# Side-chain edits in a minibinder against a Streptomyces ANTAR domain-containing protein

The binder covered a mostly helical surface on an ANTAR domain-containing protein from Streptomyces, made up of the N-terminal residues, the helix that follows them and part of a later helix. Isoleucines, a leucine and threonines offered nonpolar contact there, while arginines, a histidine and a glutamate offered polar partners.

Target sequence: MISRIVDTAHTLAVRHTEGDHPDLDAARRAALRGLEIDETAEVLYRDWMNIEWGAANTAGVRKAITRLHQIARTYDISLEPVTEQLIDLVLSDRPAPAHRGRN

Starting minibinder, 94 residues: HLSPKEQAKLLIKRVIKFLKAIIELIEDLLTEIPKAVKYLKELKDSDDDSDDQKKKIKEDAADVASATSQLIGVIKEAPEYVIFSIKELKRILS

Backbone model:
């Protein structure tokens, strides 16, 4: 049940960031709904970071990273390399790549 | 120490949040299904779309169908979650 909810949330979040008319608010809502069900779902934190970074929402990016670190400490989780790479990239004060929605 | 009444309130909040998240994902998916169907119908009638664009439209529709199947599975399992939560609530308040 939980993994199916996470997969659904991820699919919808990515879908909302793609195409000619992305809807970053809908993407954020989908990712956060999945995290309400599984607060350890690393893929949804990556979605959330990419969404906020694409929206130029620095506060939102930091909120997602802070929450992920709190969860990783609580559950003794080692973050995936792709997640660590994304954290380093979004904290570099660079704007999001022009090609949104790929990560 | 949380009192039984406070524990019951937290459990109720957790169940409501869980059900609300599922409902909102259903609503999001329901708005996406007609879009996927529309794109597939336009693909069927289009003469000028590239093979790559046709492939992407079909893959997008397959993703929506997979998400729908997953969410139907969740809907089938949700009653057991609610029943379990009611039993836990009765235990806390007994």
């Amino acid at each position: 049940m939980i993994s199916r909810i996470v997969d659904t949330a991820h699919t919808l979040a990515v879908r909302h960031t793609e195409g000619d008319h992305p809807d970053l608010d809908a993407a954020r809502r989908a990712a956060l709904r999945g995290l309400e069900i599984d607060e350890t779902a690393e893929v949804l934190y990556r979605d959330w970071m990419n969404i906020e970074w694409g929206a130029a929402n620095t506060a939102g990016v930091r909120k997602a990273i802070t929450r992920l670190h709190q969860i990783a400490r609580t559950y003794d989780i080692s973050l995936e390399p792709v997640t660590e790479q994304l954290i380093d990239l979004v904290l570099s004060d660079r704007p999001a790549p022009a090609h949104r929605g790929r990560n | 120490h949380l009192s039984p009444k406070e524990q019951a309130k937290l459990l109720i909040k957790r169940v409501i949040k869980f059900l609300k998240a599922i409902i909102e994902l259903i609503e999001d998916l329901l708005t996406e299904i007609p879009k996927a169907v529309k794109y597939l119908k336009e693909l069927k009638d289009s003469d000028d779309d590239s093979d790559d664009q046709k492939k992407k439209i079909k893959e997008d529709a397959a993703d929506v169908a997979s998400a729908t199947s997953q969410l139907i599975g969740v809907i089938k399992e949700a009653p057991e979650y609610v029943i379990f939560s009611i039993k836990e609530l009765k235990r806390i308040l007994s």

All structures and binding effects described here were predicted, and none was measured. The binder met the target with two helices. Each round applied one or two edits to the parent, meaning the best design up to that point, and was judged against it.

## Round 1: V64E and V74I

Both valines lay on binder helix 2, V64 against target R15 and V74 against target M1, R4 and I5. Replacing them was computed to be strongly unfavorable. No reliable bound arrangement emerged, so neither the new charge nor the added bulk could be singled out, and the starting design remained the parent.

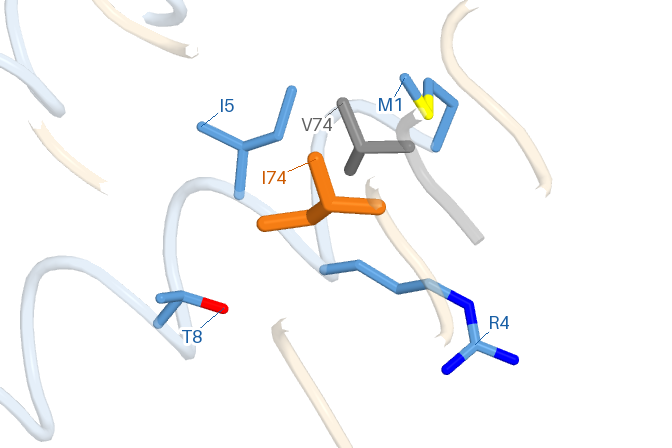
V74I beside target M1, R4, I5 and T8, with the old side chain in gray, the new one in orange and target residues in blue. In every panel, a dashed line is a polar contact in that particular model; the text counts only contacts that most of the models share.

## Round 2: E32G

E32, on binder helix 1, rested against target R15 and H16 and formed a salt bridge with the arginine. The glycine variant was a far poorer predicted binder and could not be placed on the target with confidence. Glycine removes the side chain and tends to loosen helices, and either effect could have been responsible.

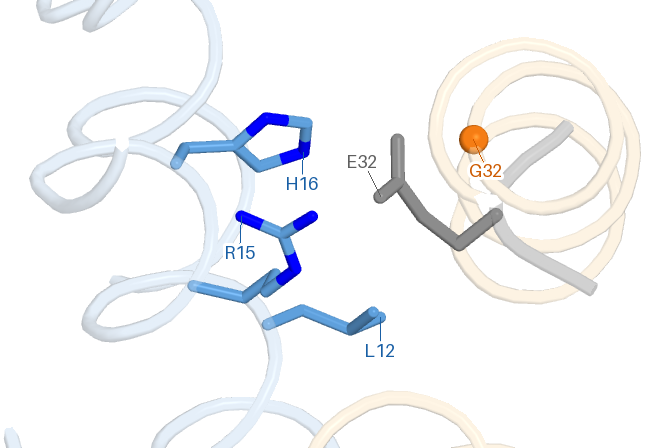
E32G with target L12, R15 and H16.

## Round 3: L25I and K76E

L25 on helix 1 touched target A9 and R33, whereas K76 on helix 2 had no consistent partner. The edited design was a far better predicted binder and became the parent.

I25 met target T8 and R33, and E76 formed a salt bridge with target R4. Binder I22, L29 and E32 gained contact with target I37, T8 and L12, respectively, while binder F18 left target M1 and I5, and binder D60 left target R15. Both the charge reversal near an arginine and the reshaped nonpolar contact plausibly helped, but their shares could not be separated.

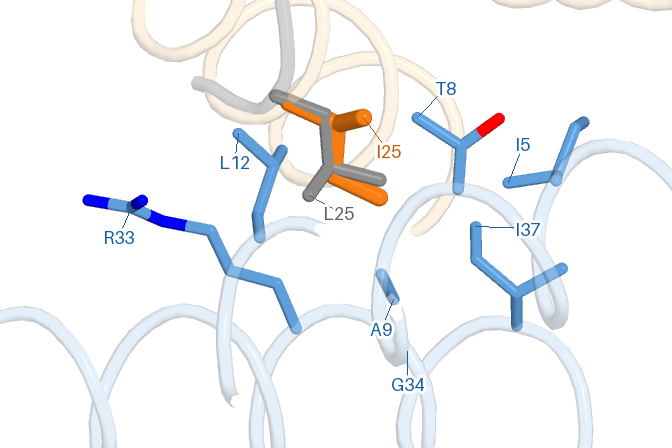
L25I among target residues including T8, A9 and R33.

## Round 4: K17R and V74Y

In the new parent, K17 on helix 1 formed a salt bridge with target E36, and V74 sat against target I5 and T8. This pair of edits was computed to be highly unfavorable and was dropped.

R17 only grazed target E36 and I37. Y74 lay across target R4, I5 and T8, hydrogen bonding to T8 and the R4 backbone. Elsewhere, binder I22 lost target I37 and binder E32 lost target R15, suggesting that room for the ring may have come at the expense of helix 1.

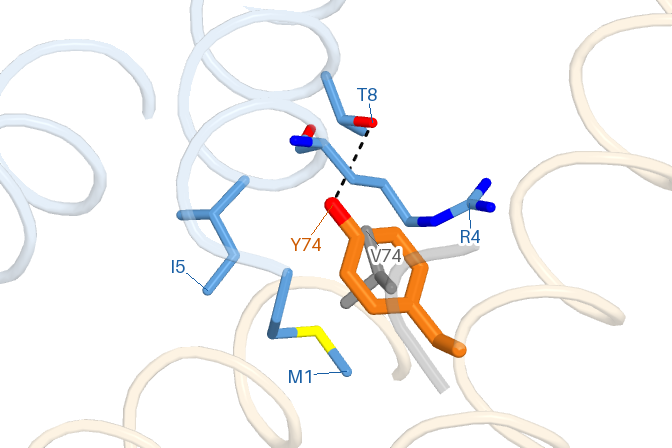
V74Y with target M1, R4, I5 and T8.

## Round 5: D28F and A36Q

D28 on helix 1 touched target L12, hydrogen bonded to target H16 and formed a salt bridge with target R33. Binder A36, farther along, just reached target R15. The result was a much poorer predicted binder, with no dependable model of the complex. Phenylalanine can make neither of the aspartate's polar bonds, which was a likely cause, although A36Q may have contributed.

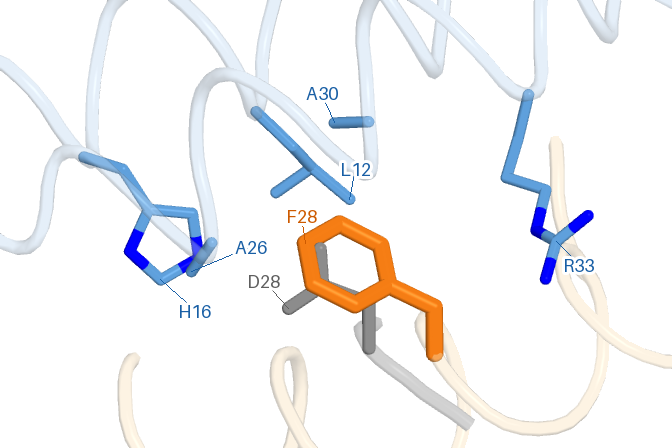
D28F near target L12, H16, A30 and R33.

## Round 6: K17R and F18I

K17 paired with target E36, and its neighbor F18 made only glancing contact with target E36 and I37. Together the edits were computed to be favorable, and both were carried forward.

R17 kept the salt bridge, and I18 settled against target I2 and I37. The binder shifted: its R14 bonded to the backbone of target I37, its D60 regained target R15, and its D63 approached the like-charged target E18, while its I22 and I25 lost some contacts. Isoleucine may have fitted this nonpolar patch better than the ring did, though it was not tested alone. The presence of K17R here also made V74Y the likelier cause of the round 4 result.

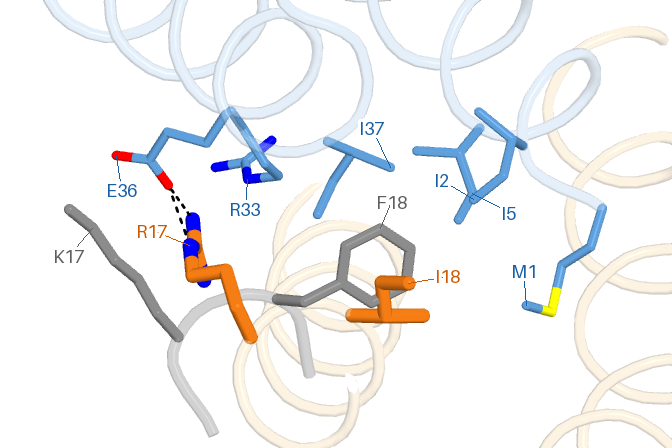
F18I and K17R with target residues including I2, E36 and I37.

## Round 7: D60A

D60 on helix 2 formed a salt bridge with target R15. Trimming it to alanine gave a better predicted binder, which became the parent.

A60 had no lasting target contact, but the binder moved again. Its I22 recovered target I5 and I37, its I25 recovered target T8, and its D63 drew away from target E18. Binder R14 lost its backbone bond, and binder I18 left target I2. Restored nonpolar contact and reduced repulsion, perhaps aided by alanine's preference for helices, apparently outweighed the losses.

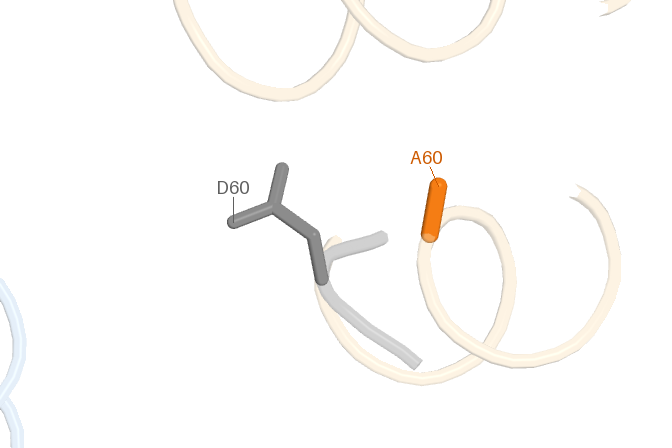
D60A, with the old binder laid onto the new pose and no target residue close enough to be drawn.

## Round 8: Q70S

Q70 on helix 2 lay against target T8 and T11, with a hydrogen bond to the latter. The edit was computed to be about neutral and was not kept. Serine reached only target T8, so the bond to T11 seemed to contribute little.

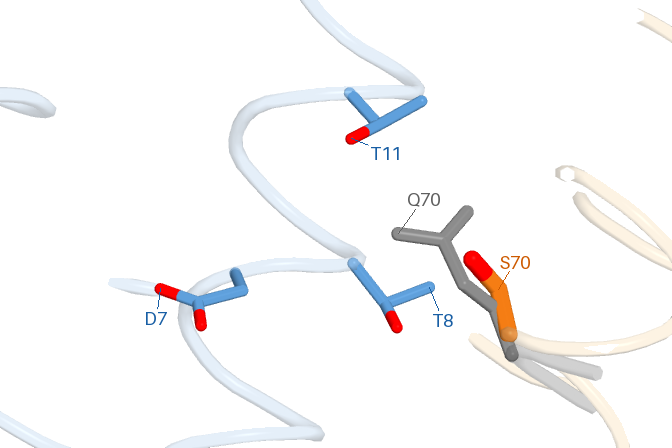
Q70S with target D7, T8 and T11.

## Round 9: L29Y

L29 on helix 1 nestled against target T8 and L12. Tyrosine there made a far poorer predicted binder. Y29 touched the same residues and binder D63 gained a salt bridge with target R15, but binder I25 lost target T8 and binder E32 lost target L12. The larger ring probably kept its neighbors from seating closely.

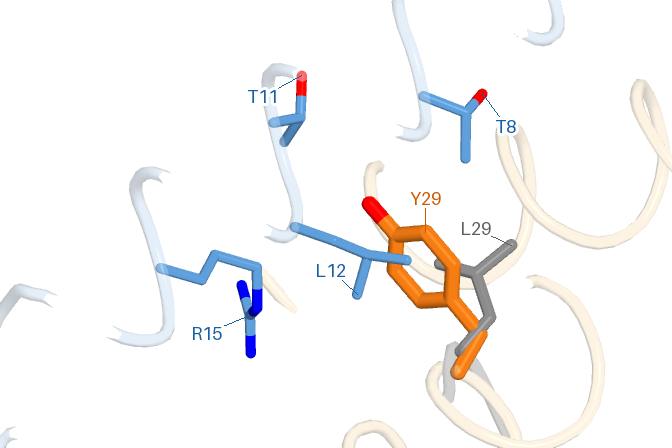
L29Y beside target T8, T11, L12 and R15.

## Round 10: K35Y and E77N

K35 on helix 1 only brushed target R15. E77 on helix 2 contacted target I2, R4 and I5 and hydrogen bonded to the backbone of the last two. The combination was computed to be unfavorable. Y35 remained peripheral, N77 retained only contact with target I5, and binder F84 lost target M1. The shorter, neutral asparagine's loss of the backbone bonds was the likelier explanation.

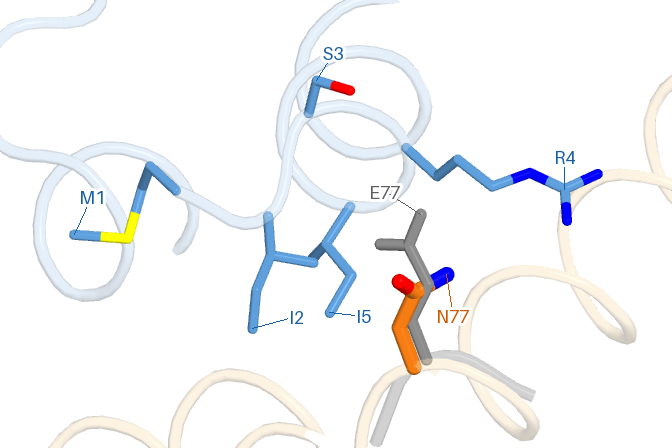
E77N alongside target residues M1 through I5.

## Round 11: E32R and F84I

E32 touched target L12, R15 and H16, holding R15 through a salt bridge and a backbone hydrogen bond. F84 on helix 2 touched target M1. Predicted binding was essentially unchanged, and the parent stayed.

R32 still lay against target R15 despite their like charges, and I84 had no regular partner. New interactions may have compensated, including those of binder D63 with target R15 and binder E77 with target S3. Read with round 2, this suggested that position 32 needed a substantial, helix-compatible side chain more than a negative charge.

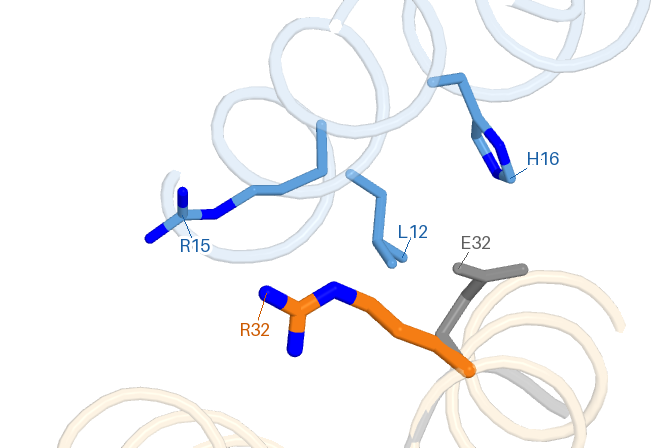
E32R with target L12, R15 and H16.

## Round 12: G73A

G73 on helix 2 lay just within reach of target R4. The alanine variant was neither a better nor a poorer predicted binder and was not adopted. Its methyl group did rest on that arginine, but the added contact was apparently too minor to matter.

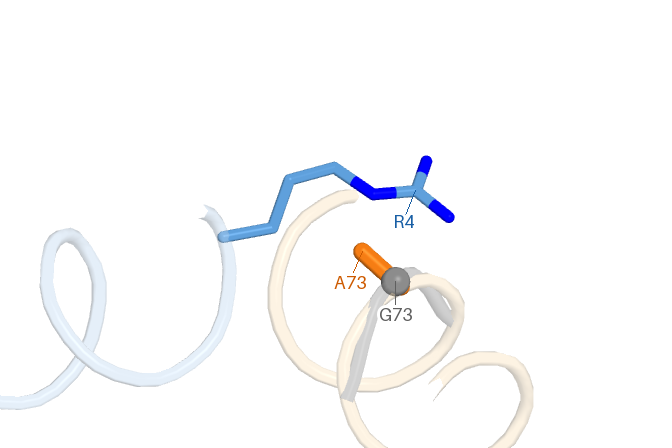
G73A next to target R4.

## Round 13: D28M

D28 contacted target L12 and made polar bonds to target H16 and R33. Methionine in its place was computed to be unfavorable. M28 touched target L12, R29 and A30 but made neither bond, and binder R17 and F84 lost target E36 and M1, respectively. In line with round 5, nonpolar bulk seemed a poor substitute for a carboxylate here.

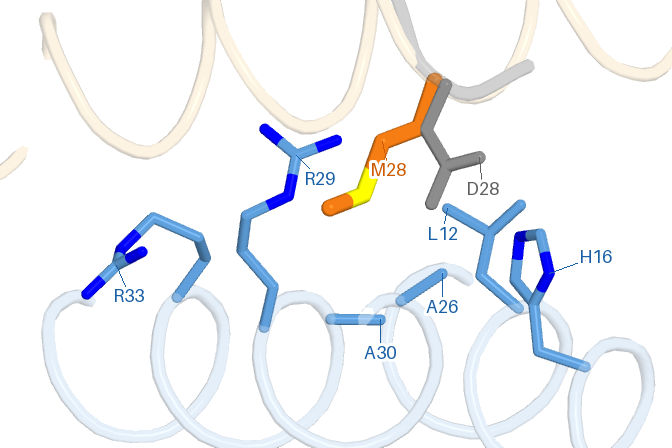
D28M among target L12, H16, R29, A30 and R33.

## Round 14: V74N and E77M

V74 covered target I5 and T8, while E77 bonded to the backbone of target R4 and I5. A poorer predicted binder resulted. N74 kept target I5 and hydrogen bonded to target T8, and M77 touched target M1 and I5 without bonding to the backbone. Binder Q70 and F84 also lost contacts. Either a polar group at a nonpolar site or the missing carboxylate could have accounted for the decline.

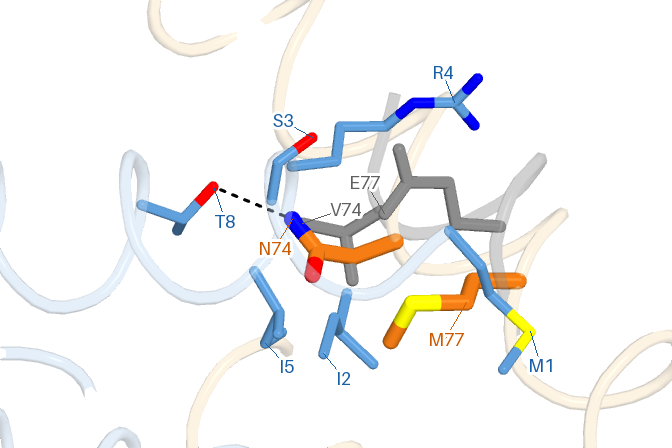
E77M and V74N with target M1 through I5 and T8.

## Round 15: I25V and S69D

I25 sat against target T8 and R33, and S69 on helix 2 scarcely reached target R4. These edits were computed to be roughly neutral, leaving the parent in place. V25 kept both partners and D69 stayed marginal, although binder A21 and F84 lost contacts. Valine, branched like isoleucine, appeared to be an adequate substitute.

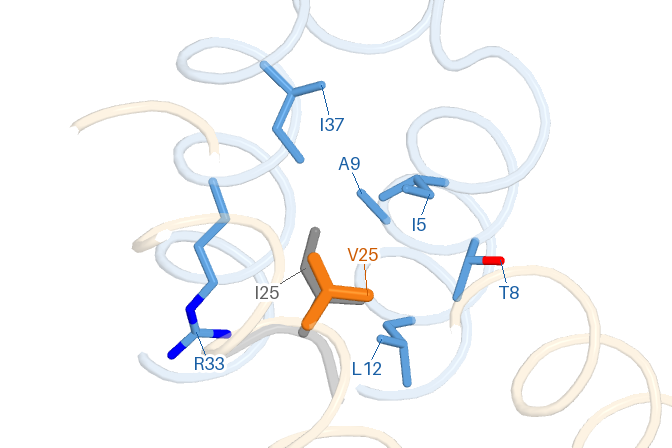
I25V among target residues including T8, L12 and R33.

## Round 16: F84M

F84 leaned on target M1 at the very end of the chain. With methionine, the design was a comparable predicted binder and did not replace the parent. M84 made no persistent target contact, which suggested, as in round 11, that this interaction was dispensable.

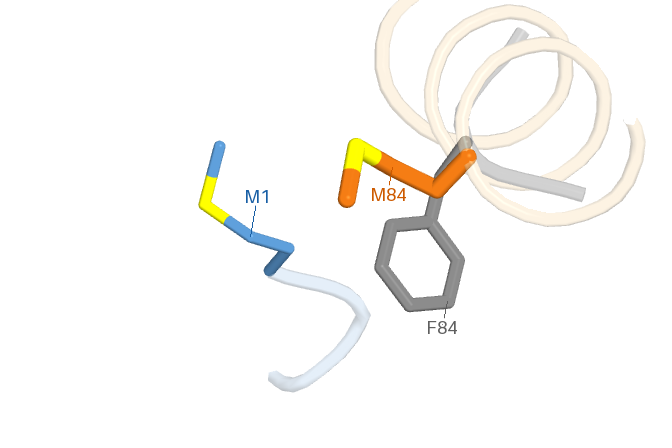
F84M beside target M1.

## Round 17: I18Y and I25V

On helix 1, I18 touched target I37, and I25 touched target T8 and R33. Editing both was computed to be strongly unfavorable. The new residues kept those partners, but binder R17 lost its salt bridge with target E36, and binder A21 left target R33. Since I25V had been tolerated in round 15, the bulky tyrosine was the more probable cause.

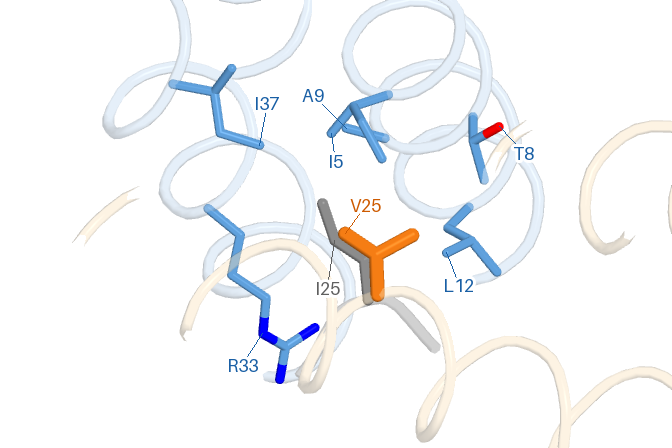
I25V with target residues including T8, R33 and I37.

## Round 18: R14Y and E77M

R14 on helix 1 skimmed target I37, and E77 held the backbone of target R4 and I5. The variant was a poorer predicted binder. Y14 found no stable partner, M77 lay against target M1, I2 and I5 without hydrogen bonds, and binder I22 lost target I5 and I37. Every replacement of E77 had accompanied a decline, which implicated its backbone bonds, although it was never edited alone.

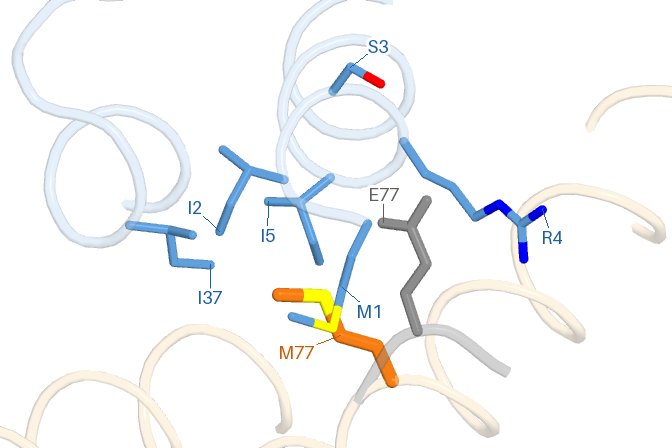
E77M with target M1 through I5 and I37.

## The design carrying K17R, F18I, L25I, D60A and K76E

The best design overall came from round 7 and included the edits of rounds 3 and 6. It was a far better predicted binder than the start, and its interface was modelled with confidence.

Final sequence: HLSPKEQAKLLIKRVIRILKAIIEIIEDLLTEIPKAVKYLKELKDSDDDSDDQKKKIKEAAADVASATSQLIGVIEEAPEYVIFSIKELKRILS

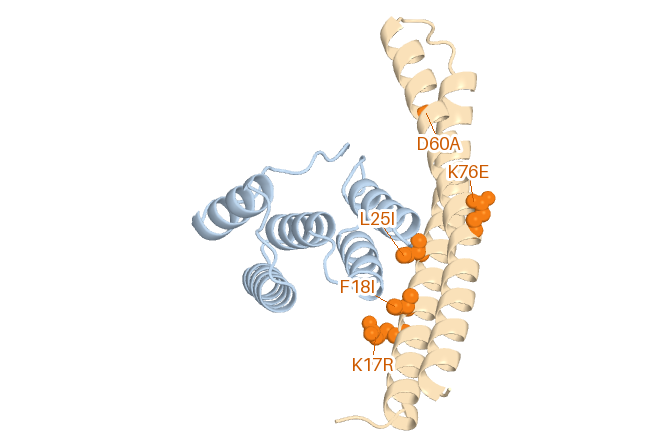
The whole final complex, with the target in pale blue, the binder in pale orange and side chains that differ from the start as orange spheres.

## What the target wanted from a binder

The predictions favored an aliphatic core, with binder I18, A21, I22, I25, L29 and V74 covering target I5, T8, L12 and I37. Valine was also tolerated at position 25. Around this core they favored complementary polar groups: binder R17 against target E36, binder E24 and D28 against target R33, D28 also against target H16, binder E76 against target R4, and binder E77 against the target's N-terminal backbone. Binder position 32 accepted a long side chain of either charge, position 60 did better with alanine than with a bridging aspartate, and positions 70, 73 and 84 were indifferent to the edits tried.

The predictions argued against tyrosine at binder positions 18, 29 and 74, glycine at 32, nonpolar residues at 28 and loss of the carboxylate at 77, with the evidence for 18, 74 and 77 resting on paired edits.